The target is the Coenzyme Q-binding protein COQ10 START domain-containing protein from Rhodospirillales, or possibly one domain of it: MGLSGRFAAEFPGLAASSLFAVASDIESYPLFIPWCRSARVLADDGDVRQVENHFGAGPVDMRFLTRAQADPPHSLSITSDDGPFRSFRLDWTFREGHVEARYHISLRSPLLQGLAAFGMPEVERRIVSQFRQRVRDLHGV

The starting design is an 87-residue minibinder: SFTKKMLRNIARSIVRFLRRLYPGVERPSGEIRRKKRRVERLFDEIMAKGDDATEEEYTELLAEAAEYARLLRAARAEEEREARRRR

Predicted structure:
Amino acid sequence: MGLSGRFAAEFPGLAASSLFAVASDIESYPLFIPWCRSARVLADDGDVRQVENHFGAGPVDMRFLTRAQADPPHSLSITSDDGPFRSFRLDWTFREGHVEARYHISLRSPLLQGLAAFGMPEVERRIVSQFRQRVRDLHGV
Amino acid sequence: SFTKKMLRNIARSIVRFLRRLYPGVERPSGEIRRKKRRVERLFDEIMAKGDDATEEEYTELLAEAAEYARLLRAARAEEEREARRRR
């Protein structure tokens, strides 16, 4: 059993490639993904990146590897089955003026799964808010 | 993994947050009031057990807290929509 959700944001007039570039800049995630302390690309073969992640919030401290696979400028898929995740999937899609993300999170610990269920609505709000700020900083809109 | 001390601190933080969120709903439904009582009862039972509280008990508290937060946010949003229609 897992936790699924989606969120979206509108940016009238902004190209899909511009929105893709913001989401695909994974090493900048500590600037706009809540509780992300670091994200470091360990390997990149031009198609798939392997990423080392450190997330922390209060007493919660999680470290895990993810794979990021892109089809520029249309989509970015981030997956993991490492560390706390039985499975994790986050699929970003981009169109002119529109970003959408869909996720599914299954954690090995039922306690962590419950904490995620409590916390994900706030994470969604913060991602949207901080993504908008990042877009504003980079593109003047 | 969490220690029992960590779990207790997380539970305290969550209940404190929910107590701050509740007043934002001016007319809580019966469902909201029942869920509030359920969450508060679970919290009190866990705190009374201290180190004897189990991970399953914390898991139940977190699940109930998540649903309660969802209900509070939905009720707040509905009240804001109603207020806008009346202006």
């Amino acid at each position: 059993m897992g936790l699924s959700g989606r969120f979206a944001a509108e940016f009238p007039g902004l190209a899909a490639s511009s929105l893709f570039a913001v989401a695909s800049d994974i090493e900048s995630y500590p600037l706009f993904i809540p509780w992300c302390r670091s994200a470091r690309v360990l390997a990149d073969d031009g198609d798939v990146r392997q990423v080392e992640n450190h997330f922390g919030a209060g007493p919660v401290d999680m470290r895990f590897l993810t794979r990021a696979q892109a089809d520029p400028p249309h989509s970015l898929s981030i997956t993991s089955d490492d560390g706390p995740f039985r499975s994790f999937r986050l699929d970003w899609t981009f169109r002119e003026g529109h970003v959408e993300a869909r996720y599914h999170i299954s954690l090995r610990s039922p306690l962590l799964q419950g904490l995620a269920a409590f916390g994900m609505p706030e994470v969604e709000r913060r991602i949207v808010s901080q993504f908008r700020q990042r877009v504003r900083d980079l593109h003047g809109v | 993994s969490f220690t029992k001390k960590m779990l207790r601190n997380i539970a305290r933080s969550i209940v404190r947050f929910l107590r701050r969120l509740y007043p934002g709903v001016e007319r809580p439904s019966g469902e909201i009031r029942r869920k509030k009582r359920r969450v508060e009862r679970l919290f009190d039972e866990i705190m009374a057990k201290g180190d004897d509280a189990t991970e399953e008990e914390y898991t139940e508290l977190l699940a109930e807290a998540a649903e309660y937060a969802r209900l509070l946010r939905a009720a707040r949003a509905e009240e804001e929509r109603e207020a806008r229609r009346r202006r």

The site is a largely nonpolar patch on the target, made of Pro110, Leu111, Leu112, Gly114, Leu115, Ala117, Phe118 and Pro121 in a helical region, plus Pro59 in a loop and Val60 in a strand. The binder covers it with its first and third helices and a loop residue, Phe2. All the structures and binding outcomes here come from computation, and none has been measured.

## Methionine at 66

What does methionine in place of Ala66 do in the binder's third helix? It is predicted to be harmful. Alanine rests against the target's Ala117 and Phe118, and a longer side chain may not fit there, though the mutant's binding geometry is too uncertain to tell. Alanine stays.

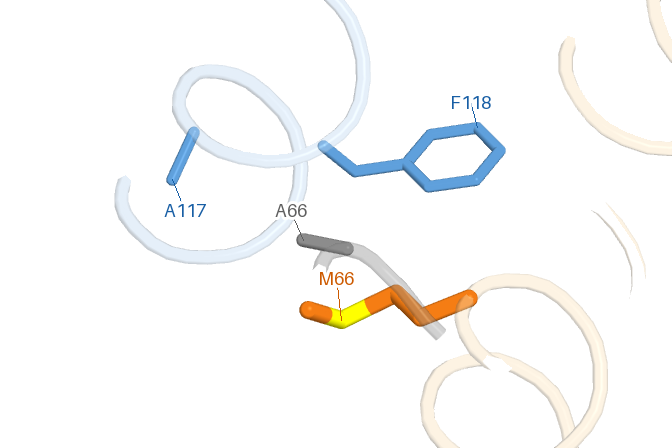
Methionine (new, orange) in place of Ala66 (old, gray), with the target's Ala117 and Phe118 in blue. Only one of the repeated predictions is pictured each time, with dashes for its possible hydrogen bonds; the description keeps to bonds found in a majority of the models.

## Tyrosine at 6, valine at 66

How about tyrosine in place of Met6, in the first helix, with valine in place of Ala66? The pair is a predicted loss against the starting design. Met6 normally touches the target's Pro59, but this mutant cannot be placed reliably. Both substitutions add bulk, and either could be responsible.

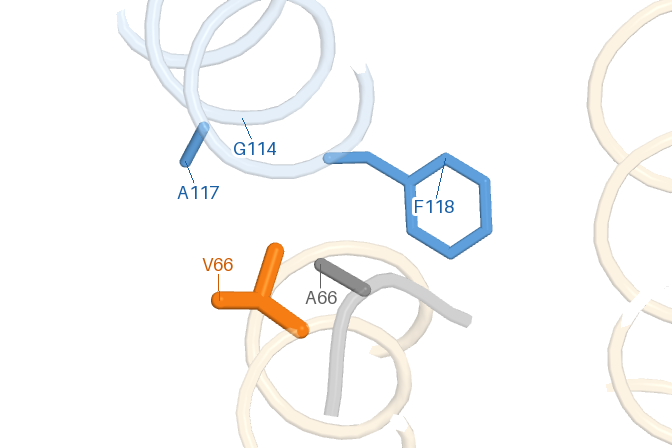
Valine in place of Ala66, with the target's Gly114, Ala117 and Phe118.

## Methionine at 14

What happens with methionine in place of Ile14, in the first helix? The modelled interface improves, making this the best design so far. Both side chains meet the target's Phe118, but now the binder's Ala69 reaches that ring too. Flexible, unbranched methionine may let the ring settle more comfortably between the helices.

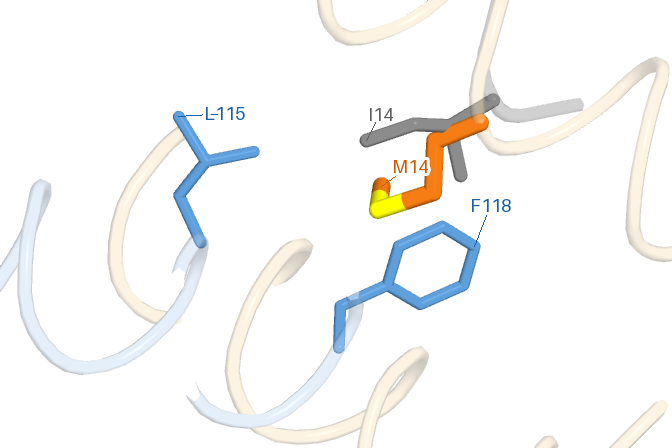
Methionine in place of Ile14, with the target's Leu115 and Phe118.

## Methionine at 66, alongside Met14

With Met14 present, how does methionine in place of Ala66 fare? It brings a large predicted loss. Alanine's fit against the target's Ala117 and Phe118 again gives way to an uncertain arrangement, suggesting that the change at 14 has opened no extra room here.

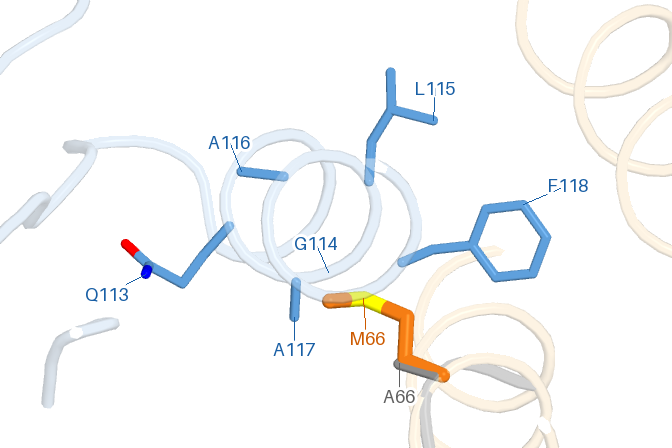
Methionine in place of Ala66, laid onto the earlier design's pose, with target residues Gln113 to Phe118.

## Tryptophan at 17

What comes of tryptophan in place of Phe17, in the first helix? The modelled interface deteriorates. Phe17 lies against the target's Phe118, whereas the mutant finds no dependable position. Tryptophan is also aromatic, so its larger size may be the difficulty.

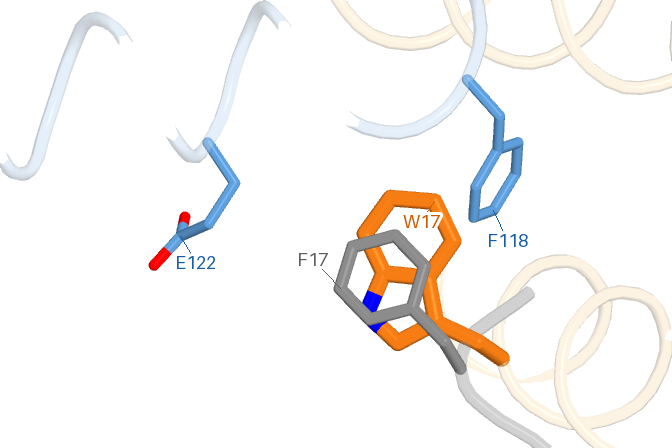
Tryptophan in place of Phe17, with the target's Phe118 and Glu122.

## Leucine at 2

How does the binder's opening loop take leucine in place of Phe2? The substitution is predicted to be harmless, but offers no clear gain, so Phe2 stays. Phenylalanine touches the target's Leu111 and Leu112, while leucine meets the target's Pro59 instead. One nonpolar contact seems able to stand in for another.

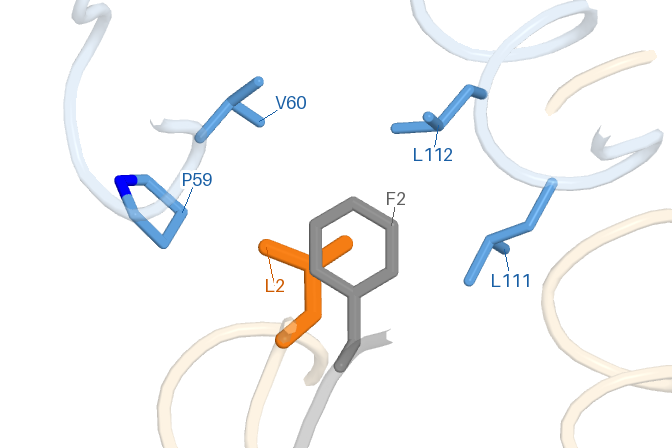
Leucine in place of Phe2, with the target's Pro59, Val60, Leu111 and Leu112.

## Leucine at 69

What is the effect of leucine in place of Ala69, in the third helix? It is a predicted loss. Both residues touch the target's Phe118, so the contacts alone do not explain it. Perhaps alanine's methyl group already fills the space beside the ring.

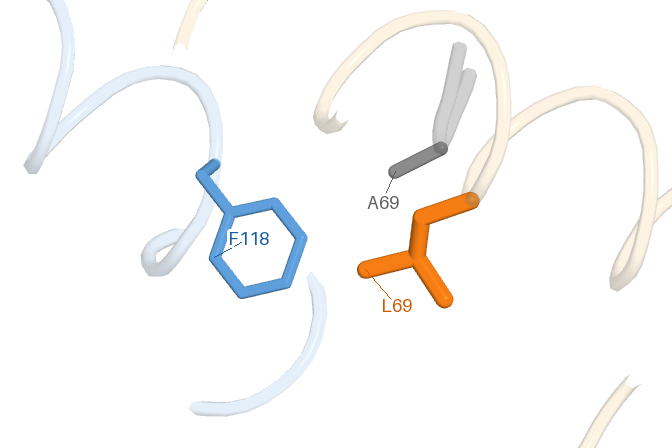
Leucine in place of Ala69, with the target's Phe118.

## Asparagine at 2

What if the loop carries asparagine in place of Phe2? This is predicted to be harmful, and where the mutant would sit is unclear. A polar amide is probably a poor replacement for a ring lying on the target's Leu111 and Leu112. Since leucine is tolerated, nonpolar character appears to matter more than aromaticity.

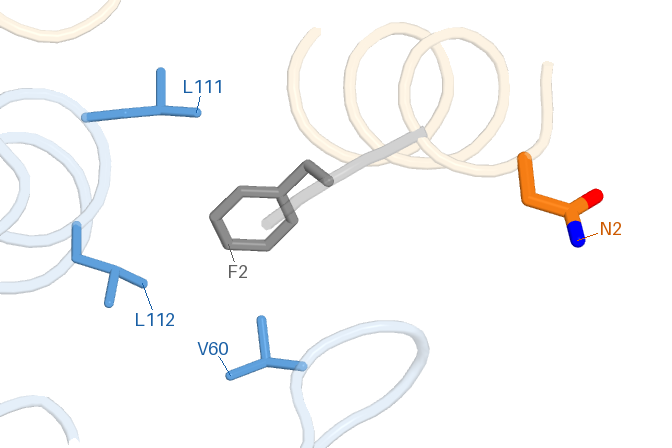
Asparagine in place of Phe2, laid onto the earlier design's pose, with the target's Val60, Leu111 and Leu112.

## Phenylalanine at 62

How does the third helix respond to phenylalanine in place of Leu62? The predicted gain is large, and this mutant becomes the best design so far. Leucine touches the target's Leu111, Gly114 and Leu115. Phenylalanine keeps Leu111 and Gly114, while the binder's Ile10 leaves the target's Pro59.

No new partner explains the gain. A plausible reason is shape: glycine has no side chain, so it leaves a shallow spot on the target's helix that a flat ring could cover well.

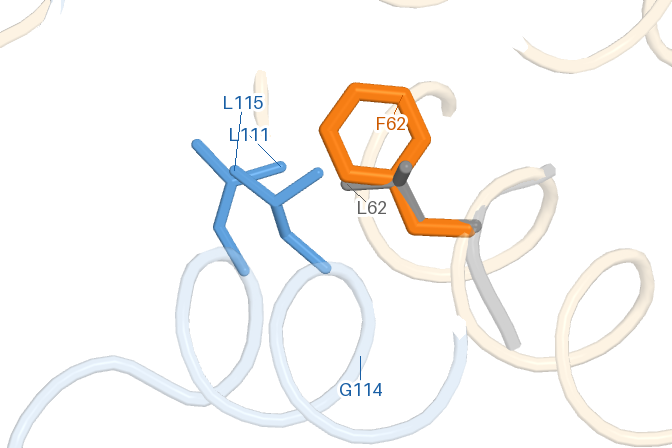
Phenylalanine in place of Leu62, with the target's Leu111, Gly114 and Leu115.

## Tryptophan at 18

What about tryptophan in place of Leu18, in the first helix? The modelled interface deteriorates sharply. Leucine leans on the target's Phe118, but tryptophan makes no lasting contact with the target, and the binder's Ala65 loses Phe118 as well. The bulky ring may disturb how the helices surround that residue.

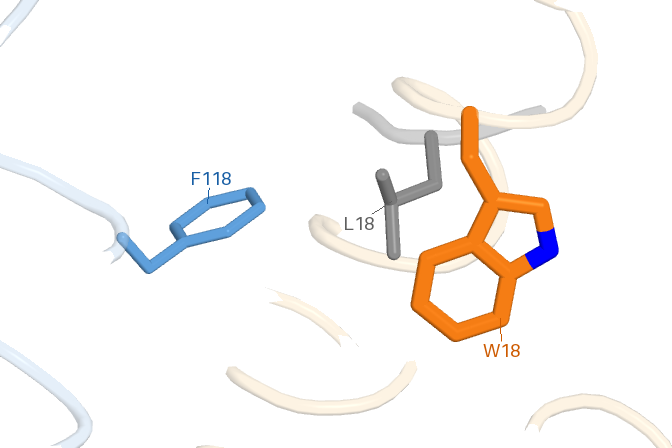
Tryptophan in place of Leu18, with the target's Phe118.

## Tryptophan at 14

What does tryptophan in place of Met14 bring? It is predicted to be very harmful. Methionine fits against the target's Phe118, while this mutant has no convincing bound arrangement. Of the three residues tried here, methionine is the most flexible, which may be what this spot rewards.

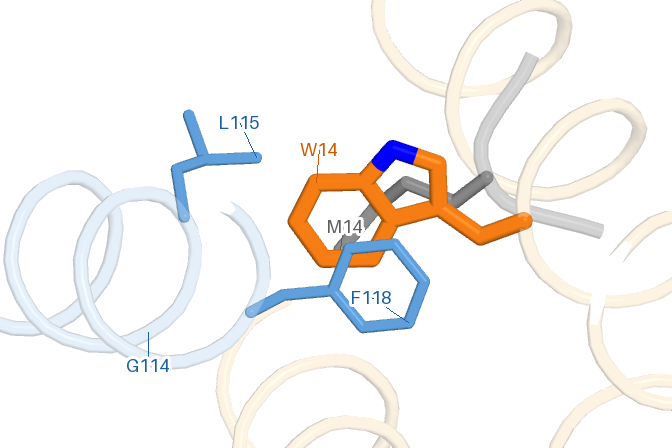
Tryptophan in place of Met14, with the target's Gly114, Leu115 and Phe118.

## Glutamate at 73

How does a charge reversal in the third helix, glutamate in place of Arg73, turn out? It gives a large predicted loss. Arginine lies against the target's Pro121, close to the target's like-charged Arg125, so a negative charge might seem attractive. Yet glutamate holds no consistent target contact. The reach of arginine's long side chain may outweigh any repulsion.

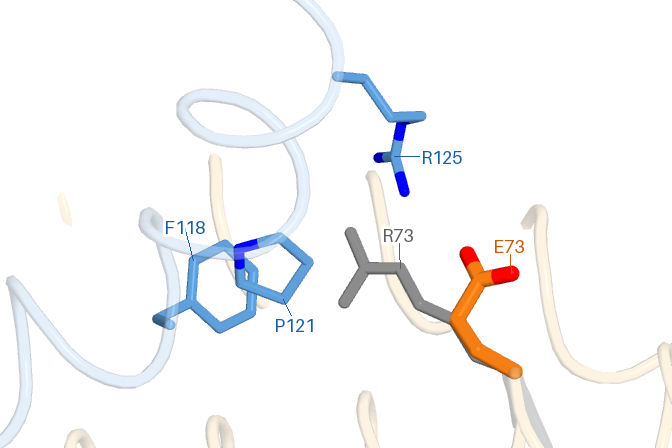
Glutamate in place of Arg73, with the target's Phe118, Pro121 and Arg125.

## Alanine at 6, arginine at 66

What follows from alanine in place of Met6 plus arginine in place of Ala66? Together they are predicted to be harmful. Both positions keep their partners, and the binder's Ile10 regains the target's Pro59. However, the binder's Thr59 and Ala69 lose the target's Leu111 and Phe118, respectively. The third helix may be nudged aside, though neither substitution can be blamed alone.

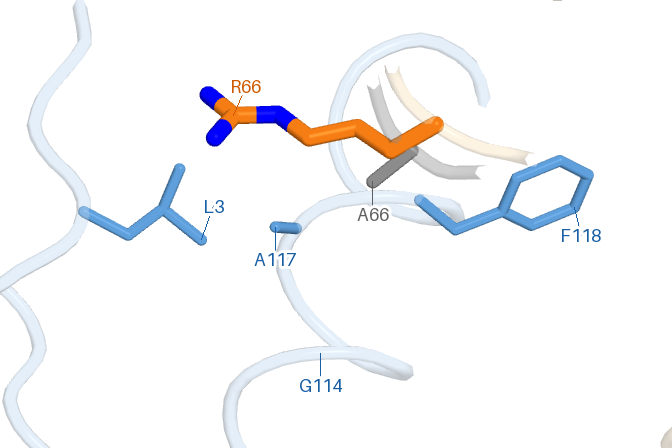
Arginine in place of Ala66, with the target's Gly114, Ala117 and Phe118.

## Arginine at 6, proline at 14

How does the first helix handle arginine in place of Met6 and proline in place of Met14? The modelled interface deteriorates greatly. The methionines touch the target's Pro59 and Phe118, respectively, but the mutant cannot be positioned with confidence. Proline tends to break helices, making it a suspect, although arginine may contribute.

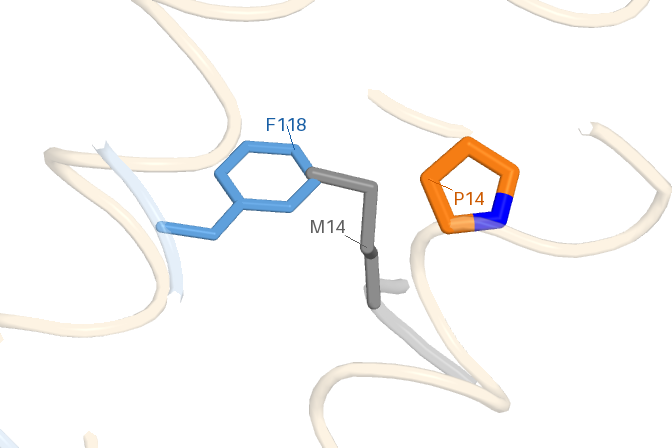
Proline in place of Met14, with the target's Phe118.

## Tryptophan at 17, valine at 73

What happens when tryptophan in place of Phe17 joins valine in place of Arg73? The predicted loss is large. Tryptophan still meets the target's Phe118, but valine gives up arginine's contact with the target's Pro121 and finds no stable alternative. That fits a need for reach at 73, though tryptophan at 17 is also a predicted loss by itself in an earlier design.

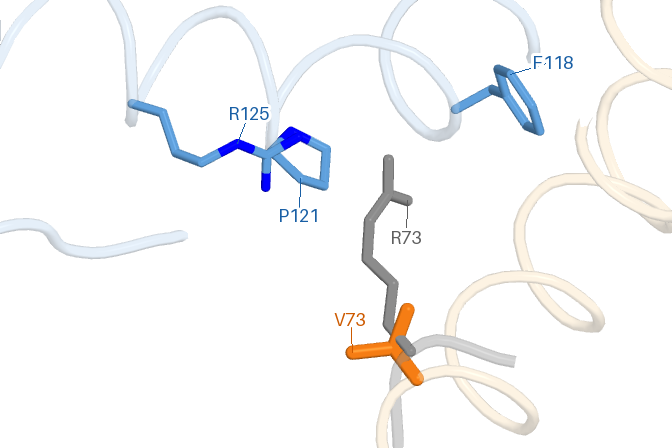
Valine in place of Arg73, with the target's Phe118, Pro121 and Arg125.

## Glutamine at 6, lysine at 17

And glutamine in place of Met6 with lysine in place of Phe17? This pair is predicted to be helpful, and both join the best design so far. Glutamine keeps the contact with the target's Pro59, and lysine the one with its Phe118, so the partners do not explain the gain. These long side chains may pack through their carbon atoms while their polar tips face water. Neither can be credited separately.

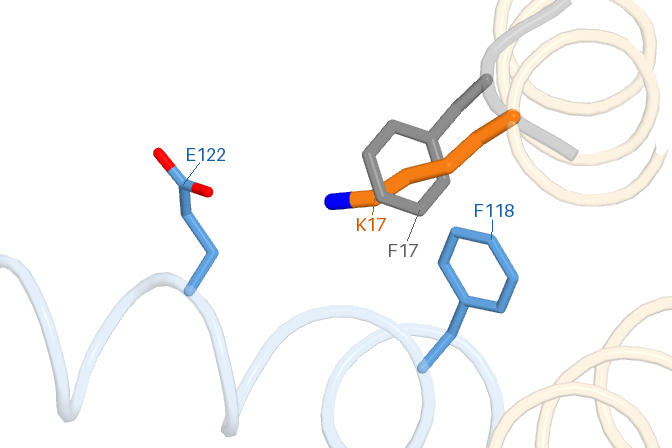
Lysine in place of Phe17, with the target's Phe118 and Glu122.

## Serine at 66

How does serine in place of Ala66 compare? It is predicted to be harmless, leaving things about level, so alanine stays. Serine still touches the target's Ala117 and Phe118 and adds hydrogen bonds to the target backbone at Gly114 and Phe118. The binder's Phe2, Ile10 and Phe62 also pick up the target's Leu115. The cost of taking a hydroxyl out of water may offset these additions.

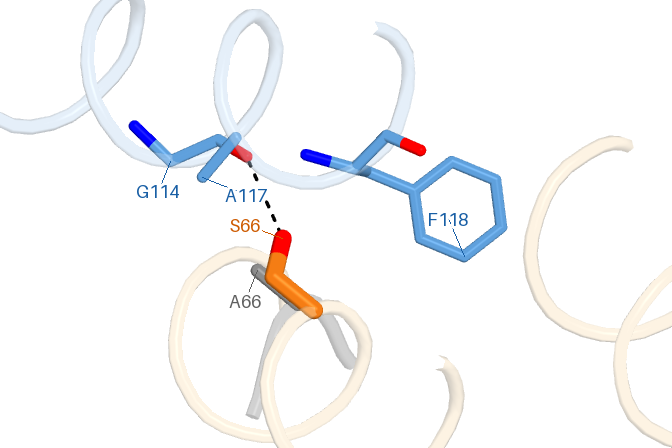
Serine in place of Ala66, with the target's Gly114, Ala117 and Phe118.

## Tyrosine at 66

What does tyrosine in place of Ala66 do? The modelled interface deteriorates. Tyrosine retains the target's Ala117 and Phe118, and the binder's Ile10 gains the target's Leu115, so no missing contact accounts for it. Taken together, the mutants at 66 suggest a close approach between helices that suits small side chains.

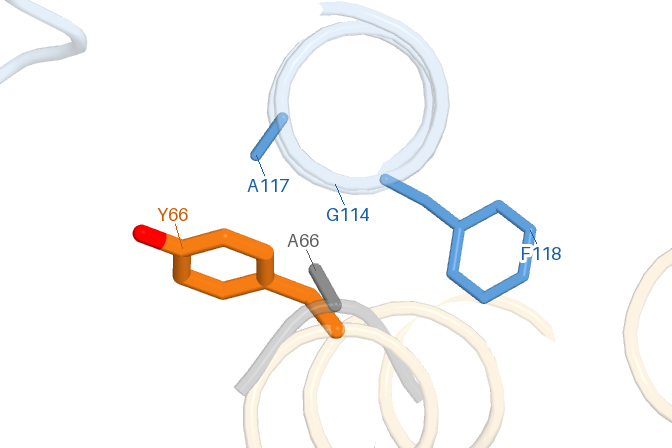
Tyrosine in place of Ala66, with the target's Gly114, Ala117 and Phe118.

## Tryptophan at 6, lysine at 65

What results from tryptophan in place of Gln6 and, in the third helix, lysine in place of Ala65? The combination is predicted to be very harmful. Gln6 touches the target's Pro59 and Ala65 its Phe118, but the mutant's placement is unresolved. Bulk at 6, a charge crowded against the ring at 65, or both could be the cause.

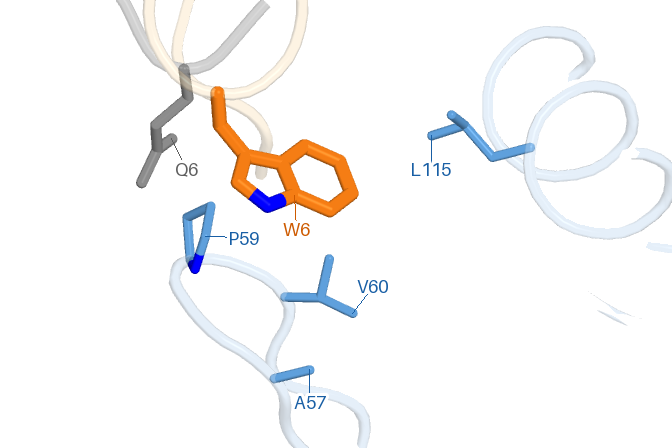
Tryptophan in place of Gln6, with the target's Ala57, Pro59, Val60 and Leu115.

## The design and its site

The best design overall carries glutamine in place of Met6, methionine in place of Ile14, lysine in place of Phe17 and phenylalanine in place of Leu62. It shows a large predicted gain over the start, with a confidently modelled interface.

Its sequence is: SFTKKQLRNIARSMVRKLRRLYPGVERPSGEIRRKKRRVERLFDEIMAKGDDATEEEYTELFAEAAEYARLLRAARAEEEREARRRR

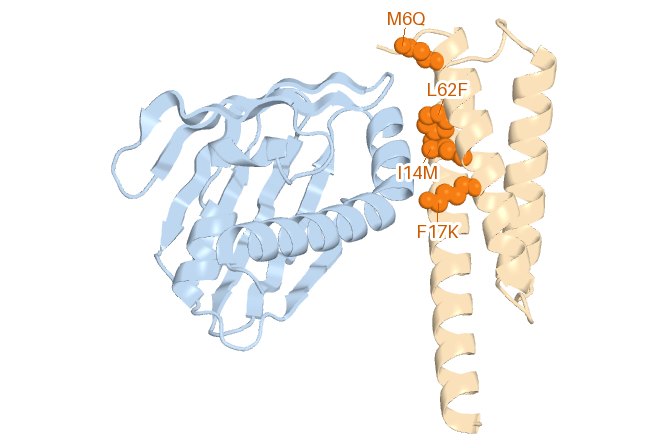
The whole final complex, with the target pale blue, the binder pale orange and side chains that differ from the start as orange spheres.

The predictions favor a binder that surrounds the target's Phe118 without crowding it: flexible methionine at 14, leucine at 18 and alanines at 65, 66 and 69, with serine tolerated at 66. They also favor phenylalanine at 62 over the target's Leu111 and Gly114, a nonpolar residue at 2, and arginine at 73 reaching the target's Pro121. Positions 6 and 17 do well with glutamine and lysine as a pair.

The same predictions argue against tryptophan at 14, 17 or 18, large side chains at 66 or 69, asparagine at 2 and shorter residues at 73. Proline at 14 and lysine at 65 also look risky, although each appears only alongside another substitution.